# Design review: a minibinder against a Chloroflexota UBC core domain-containing protein

Target, a UBC core domain-containing protein from Chloroflexota: MSTRLKRVKAEVFDLLAPEFGTEKGRVSFDTEEGLWVCVRQLEIPRALTPDGDGRVDILLLVPSTYPQIPPDGFYCDQTLRLSGHYFVPMGFSATTGSISQQLRESGWNWYCAHSEKRQEVAARWRPHADHRKGDNLHRYLLLCLSILGTEGKRRTL

Starting binder: MSLSNSSSSIVSVYKALAKYLSVEDRALARLLIQIPAEKAKKEEEIIKNFKRFLENNREKYPDFDFDKALKEL

Backbone model:
Amino acid sequence: MSTRLKRVKAEVFDLLAPEFGTEKGRVSFDTEEGLWVCVRQLEIPRALTPDGDGRVDILLLVPSTYPQIPPDGFYCDQTLRLSGHYFVPMGFSATTGSISQQLRESGWNWYCAHSEKRQEVAARWRPHADHRKGDNLHRYLLLCLSILGTEGKRRTL
Amino acid sequence: MSLSNSSSSIVSVYKALAKYLSVEDRALARLLIQIPAEKAKKEEEIIKNFKRFLENNREKYPDFDFDKALKEL
Repeated sequence: MSTRLKRVKAEVFDLLAPEFGTEKGRVSFDTEEGLWVCVRQLEIPRALTPDGDGRVDILLLVPSTYPQIPPDGFYCDQTLRLSGHYFVPMGFSATTGSISQQLRESGWNWYCAHSEKRQEVAARWRPHADHRKGDNLHRYLLLCLSILGTEGKRRTL
Repeated sequence: MSLSNSSSSIVSVYKALAKYLSVEDRALARLLIQIPAEKAKKEEEIIKNFKRFLENNREKYPDFDFDKALKEL
């Protein structure tokens, strides 16, 4: 079992599943290499979703050097109504055959931060050997949800 | 299999192809098969997306028989 896979598994079982749901399929991950984590049925501001449902699935791609480097944004199963302040509306600039293009074609839209915001996250990223004590996928997901919450306030009528 | 909401042909093609794929491409293939987006959960959409994955990687892995694989799906 790779170091990344061991870390991702620990974070899923100890942190993500207890908070977001233990039922099968609610929180899932790549059991072979730890290359992705998916959390389904997350609540975000309704104004951000095209149908006003406010329920989304979020997919995180886990970099090969995780936990040293955080994920680069998130993927979502819906086209979100975002201002462009924090997240770049991606999917339109992806090169042929790229991971983000292939995921977009299958319904997973990529939302990455502008380079300046991404650099700020990287500069503040403080993983710990104990997966519970420092920055991890749980804290990264909460950061994404917090930013989406702010986006929702800008859109609320 | 425990991962298989997938048809046996998808699993068979993936297993044959995985021997050629990089770690990253193999993980993408698994992702497309195992965790489809909500709007793409139907088997026909999973097959469509996996066929697109095969076409996207045809030139990168010339030793694999993509034409045979596409016919089996």

Every structure and outcome here reflects a computed view of the interface, not a laboratory measurement.

## The contacts along helices 2 and 3

In trial 1, V23K+N49D was predicted to weaken the starting binder's engagement with the target. Binder K23 still lay against target E33, and D49 against target S106. Both positions acquired a charge without forming a salt bridge, but the unchanged contacts left the decline unexplained.

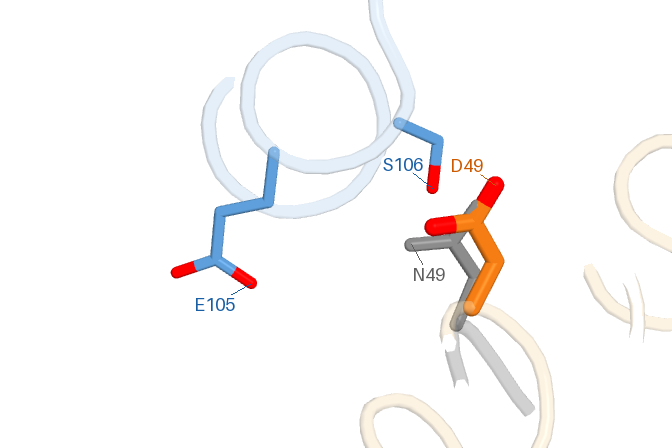
N49D beside target E105 and S106, with the old side chain gray, the new one orange and target residues blue. Only one of the repeated predictions is pictured each time, with dashes for its possible hydrogen bonds; the description keeps to bonds found in a majority of the models.

The binder with I35D+E38K+N57H, trial 2, was predicted to underperform the starting design. I35 had rested on target W36 and C38 and made a backbone hydrogen bond to target W108; D35 held no lasting contact. Placing a carboxylate at that nonpolar surface may have outweighed removing E38's negative charge from beside target D57.

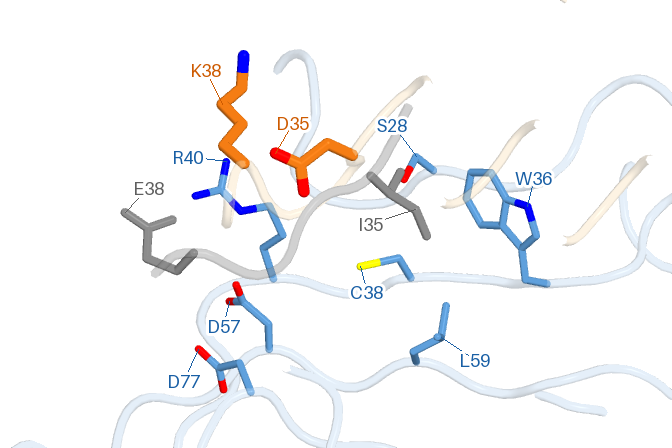
I35D and E38K with target W36, C38, R40 and D57.

## Position 28 and its neighbours

Swapping in L28F+P36E+A40V in trial 3 left a far weaker predicted binder. L28 had nestled among target I99, Q102 and L103, and P36 had made a backbone hydrogen bond to target R40. The variant could not be placed reliably, so crowding by phenylalanine was only one possible cause.

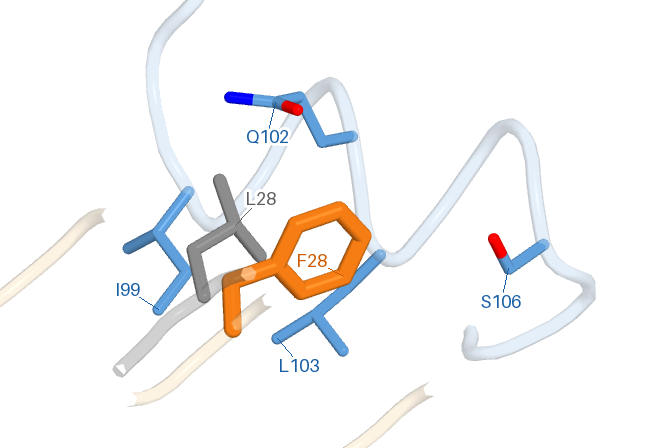
L28F with target I99, Q102 and L103.

Trial 4's V23A+A27Y+L31P variant looked much worse than the starting design in the prediction, and its pose was uncertain. L31 had covered target W36, L59 and L103. Proline may have distorted helix 2, while tyrosine added bulk where A27 had met target L35.

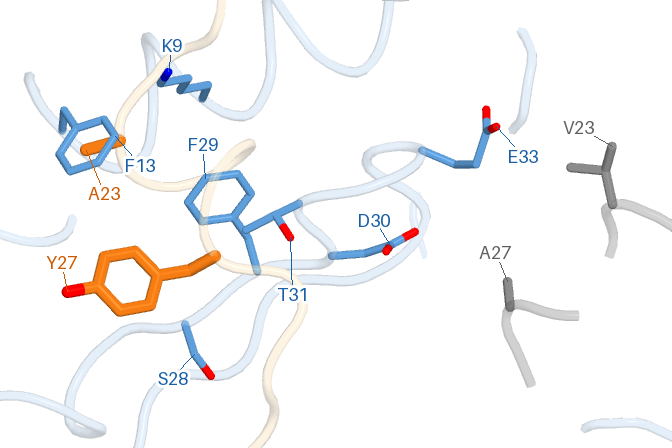
A27Y and V23A laid onto the earlier pose, near target F29, D30 and E33.

With L28I+R30Y in trial 5, predicted engagement faded sharply, and no dependable pose emerged. Tyrosine could not reproduce R30's salt bridges to target D30 and E32, and isoleucine branches closer to the backbone than leucine. Either change could have been responsible.

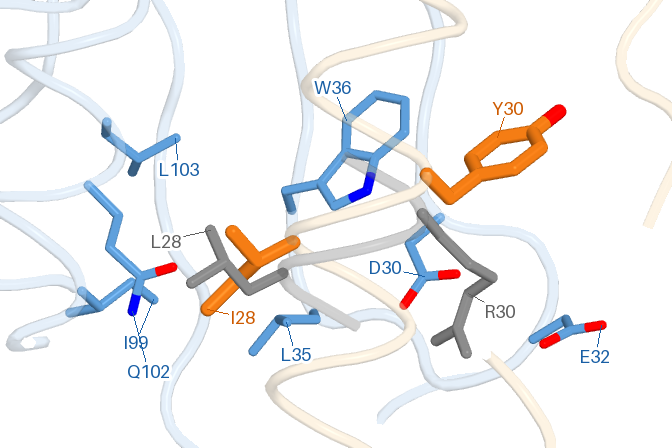
L28I and R30Y with target D30, E32, I99 and L103.

## Position 57 and the rim

In trial 6, the binder with S2N+N57M was predicted to outbind the starting design and became the best design so far. Position 2 stayed off the target and position 57 still only grazed target Q102, suggesting an indirect effect. Binder Q34 gained contact with target W36, E38 a hydrogen bond to target S28, and K39 a salt bridge to target D57. The backbone bonds to target W108 and R40 from I35 and P36 disappeared.

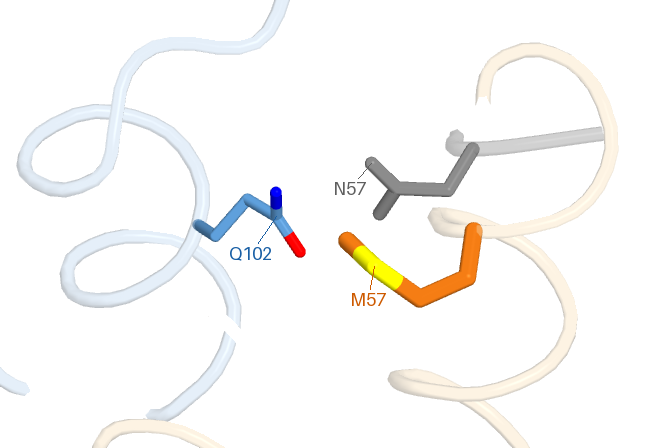
N57M beside target Q102.

Introducing V23I+M57V in trial 7 gave a weaker predicted binder. I23 kept the contact with target E33, but V57 no longer brushed target Q102. Helix 2 regained its earlier backbone bonds while losing contacts with target W36 and C38, perhaps a poorer seating.

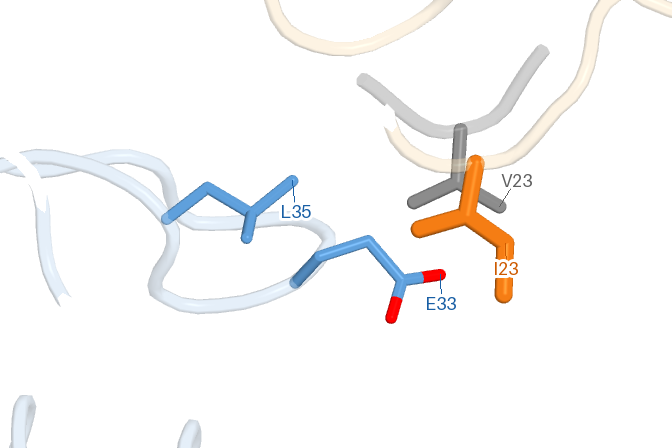
V23I beside target E33 and L35.

## The central face of helix 2

The L31H+F53Y variant of trial 8 was modelled as far worse than the best design so far, with no trustworthy pose. Polar histidine probably suited target W36, L59 and L103 less well than leucine, although the change at F53, near target Q102, may have contributed.

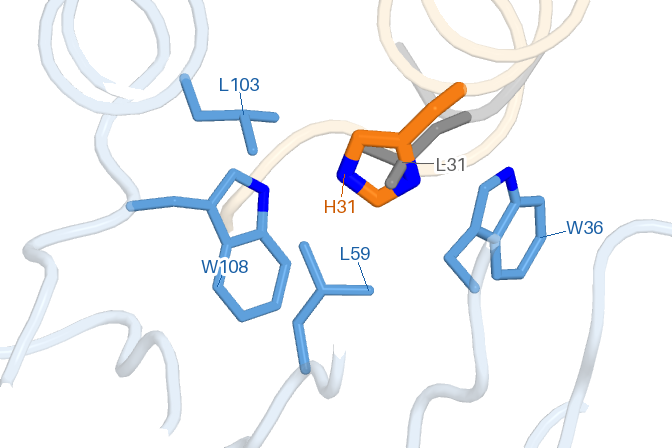
L31H with target W36, L59, L103 and W108.

In trial 9, R30K+E38W greatly reduced predicted engagement. K30 formed salt bridges with target D30 and E32, preserving arginine's charge pairing. W38 leaned on target D77 in place of E38's hydrogen bonds to target S28 and R40, and K39 lost its bridges to target D57 and D77. Tryptophan therefore seemed the likelier cause.

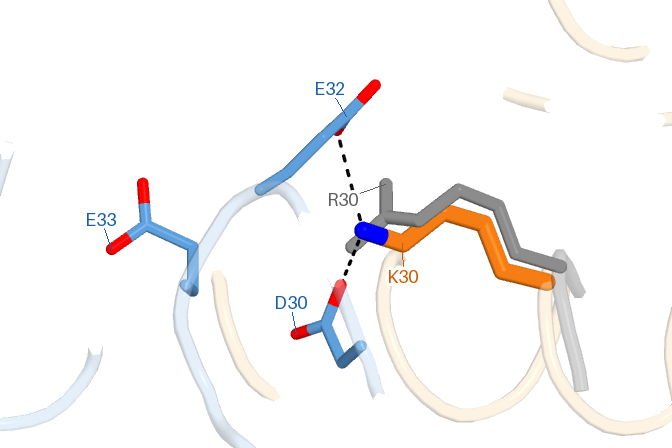
R30K with target D30, E32 and E33.

The binder with A27M+L28W, trial 10, was predicted to fall far short of the best design so far. M27 lost alanine's backbone bond to target W36, and W28 exchanged target Q102 and L103 for target L35 and L61. The binder shifted, suggesting that the larger side chains did not fit the previous arrangement.

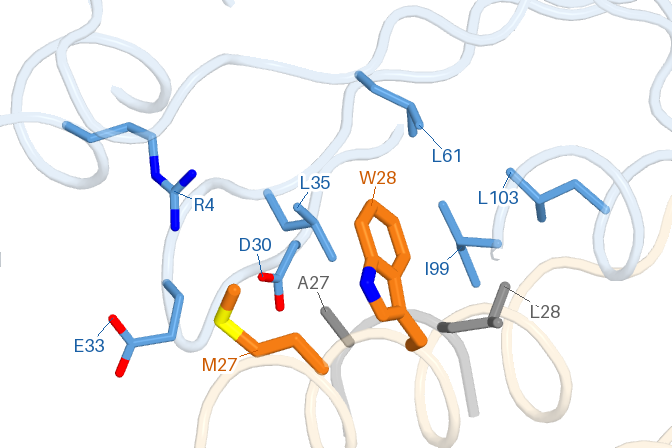
L28W and A27M with target E33, L35, L61 and I99.

Swapping in L28H+L32W in trial 11 made the expected binding much weaker and left the pose unresolved. Histidine brought polarity to L28's site beside target I99 and L103, and tryptophan added bulk where L32 had skimmed target S106. Their effects could not be separated.

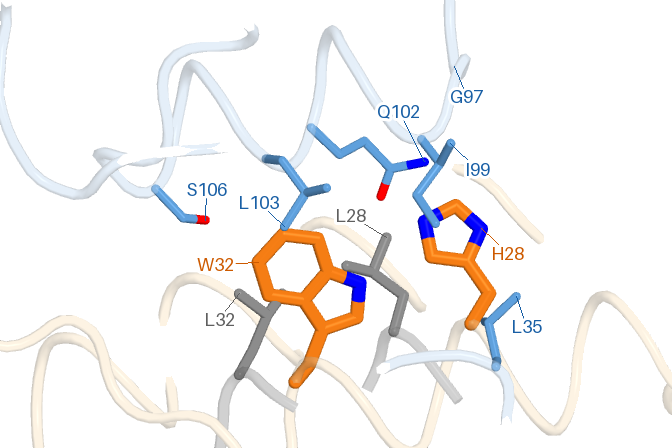
L28H and L32W with target I99, L103 and S106.

Trial 12's V11I+A27G+I35V variant looked like a better binder in the prediction, and all three mutations were carried forward. G27 gave up contact with target L35 but kept its backbone bond to target W36. V35 still met target W36 and C38, and I11 remained outside the interface. These contacts did not explain the gain.

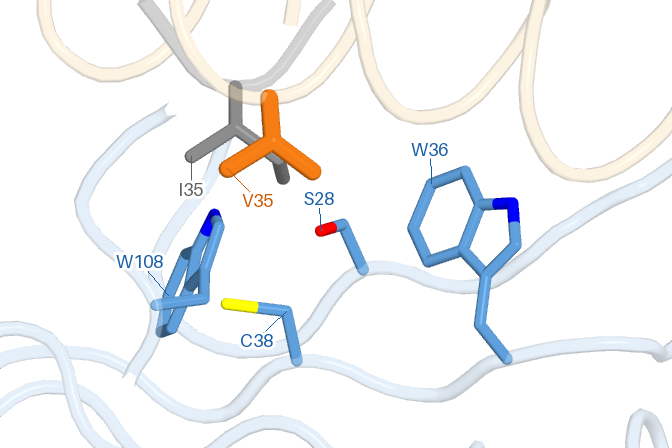
I35V with target W36, C38 and W108.

## The polar flanks and the core between them

With Q34M+N49Q in trial 13, computed engagement faded. M34 lay on target W36 as glutamine had, and Q49 settled against target S106, which asparagine had only grazed. Nothing in these contacts clearly accounted for the loss.

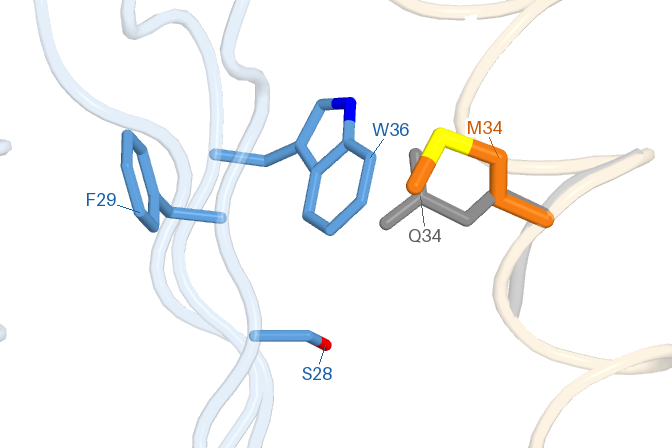
Q34M with target S28, F29 and W36.

In trial 14, the binder with M1Y+K39T+F53H was predicted to underperform the best design so far. Short, neutral T39 lost lysine's salt bridges to target D57 and D77, and G27 lost its bond to target W36. Gains including H53's hydrogen bond to target Q102 apparently did not compensate; Y1 stayed off the target.

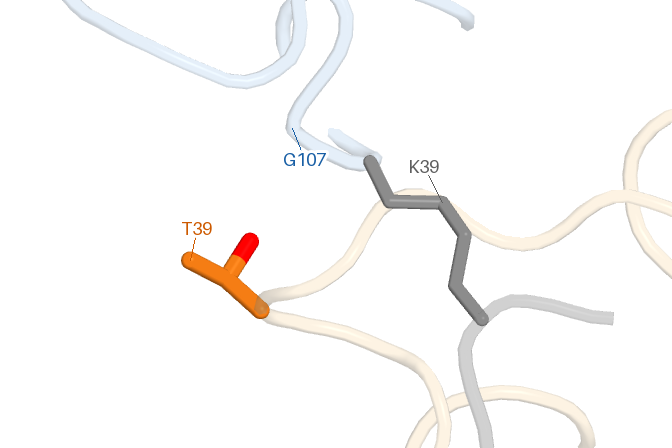
K39T near target G107, with the old binder laid onto the new pose.

Introducing E24R+R30L in trial 15 left a far weaker predicted binder. L30 still touched target E32 but could not form R30's salt bridges to target D30 and E32, a plausible cost at this acidic loop. Position 24 also moved from target L35 to target I99, and K39 lost its bridge to target D57.

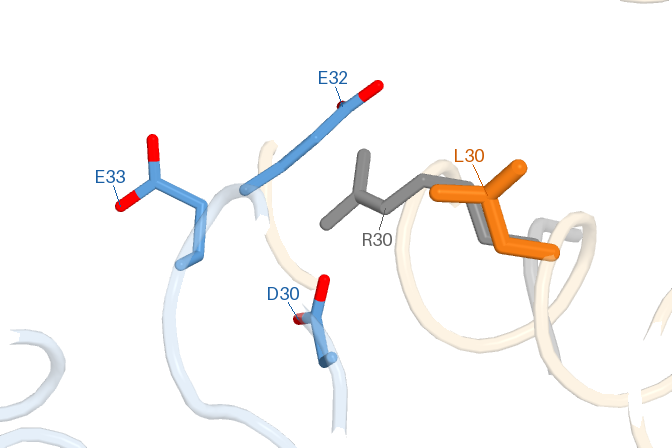
R30L with target D30, E32 and E33.

The L31A+M57H variant of trial 16 was modelled as neither better nor worse than the best design so far, and was not kept. A31 retained target W36 but lost target L59 and L103, while H57 only skimmed target Q102. Renewed backbone bonds to target W108 and R40 may have offset both the reduced packing and the loss of K39's salt bridges.

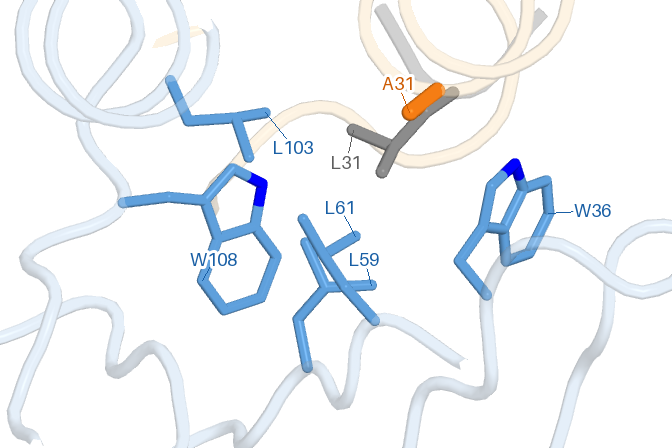
L31A with target W36, L59 and L103.

In trial 17, M1Q+N56K lowered predicted engagement steeply. N56 had lain against target G97 and Q102 and hydrogen-bonded to target Q102 and E105; K56 offered only a salt bridge to target E105. Since position 1 made no lasting contact, losing asparagine's compact polar fit was the likelier cause.

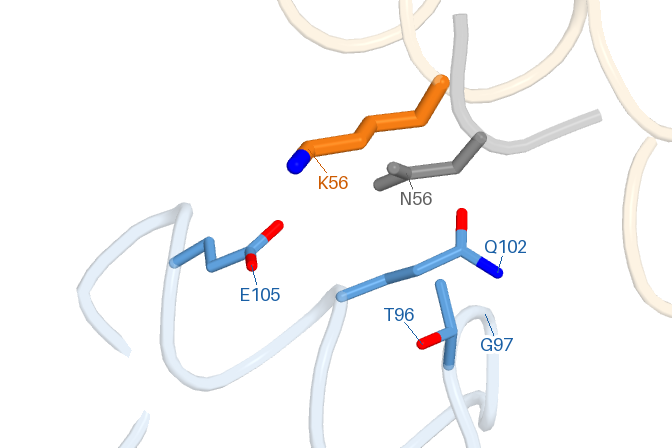
N56K with target G97, Q102 and E105.

## The surface around target W36 and W108

The binder with L31F+V35I, trial 18, was predicted to outbind the best design so far and replaced it. F31 kept leucine's contacts with target W36, L59 and L103 and also reached target W108. The restored I35 met target W36 and C38, as valine had. The aromatic ring plausibly filled this hydrophobic patch more completely, though it was not tested alone.

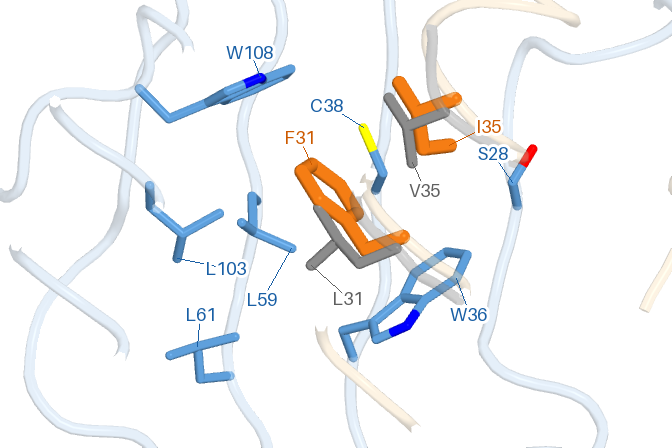
L31F and V35I with target W36, C38, L59, L103 and W108.

Swapping in R26Y+F31L in trial 19 produced a weaker predicted binder. Y26 lost arginine's salt bridge to target E33, L31 no longer reached target W108, and the binder moved on the target. This was consistent with a preference for F31, but the lost charge could also have mattered.

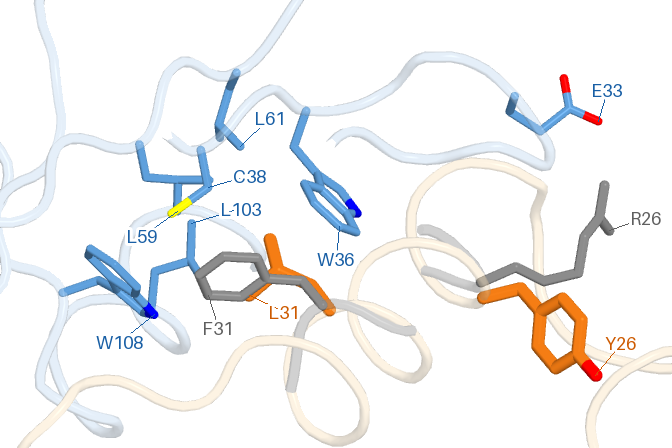
F31L and R26Y with target E33, W36 and W108.

## The whole interface

The best design overall came from trial 18. It carried S2N+V11I+A27G+L31F+N57M and was predicted to bind far better than the start.

Final binder: MNLSNSSSSIISVYKALAKYLSVEDRGLARFLIQIPAEKAKKEEEIIKNFKRFLENMREKYPDFDFDKALKEL

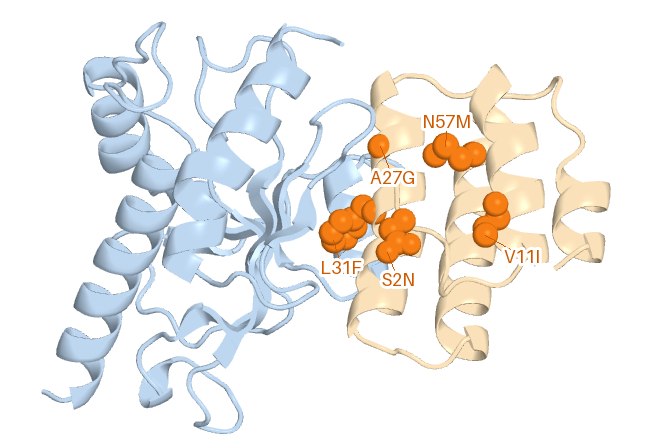
The final complex, with the target pale blue, the binder pale orange and side chains that differ from the start as orange spheres.

The predictions favored a hydrophobic face on binder helix 2: leucine at 28 against target I99, Q102 and L103; phenylalanine at 31 against target W36, L59, L103 and W108; and isoleucine or valine at 35 against target W36 and C38. Alanine at 31 was tolerated in one pairing, so bulk there did not appear essential. Position 27 fared best as a small residue.

Around that core, they favored positive side chains facing the target's acids: R26 at target E33, R30 at target D30 and E32, and K39 at target D57 and D77. Binder E38 supplied hydrogen bonds to target S28 and R40, and N56 to target Q102 and E105.

They disfavored variants that replaced L28, enlarged position 27 or 38, put proline or histidine at 31 or aspartate at 35, removed the charge at 30, or put lysine at 56. Every trial combined mutations, so each of these preferences remained an inference.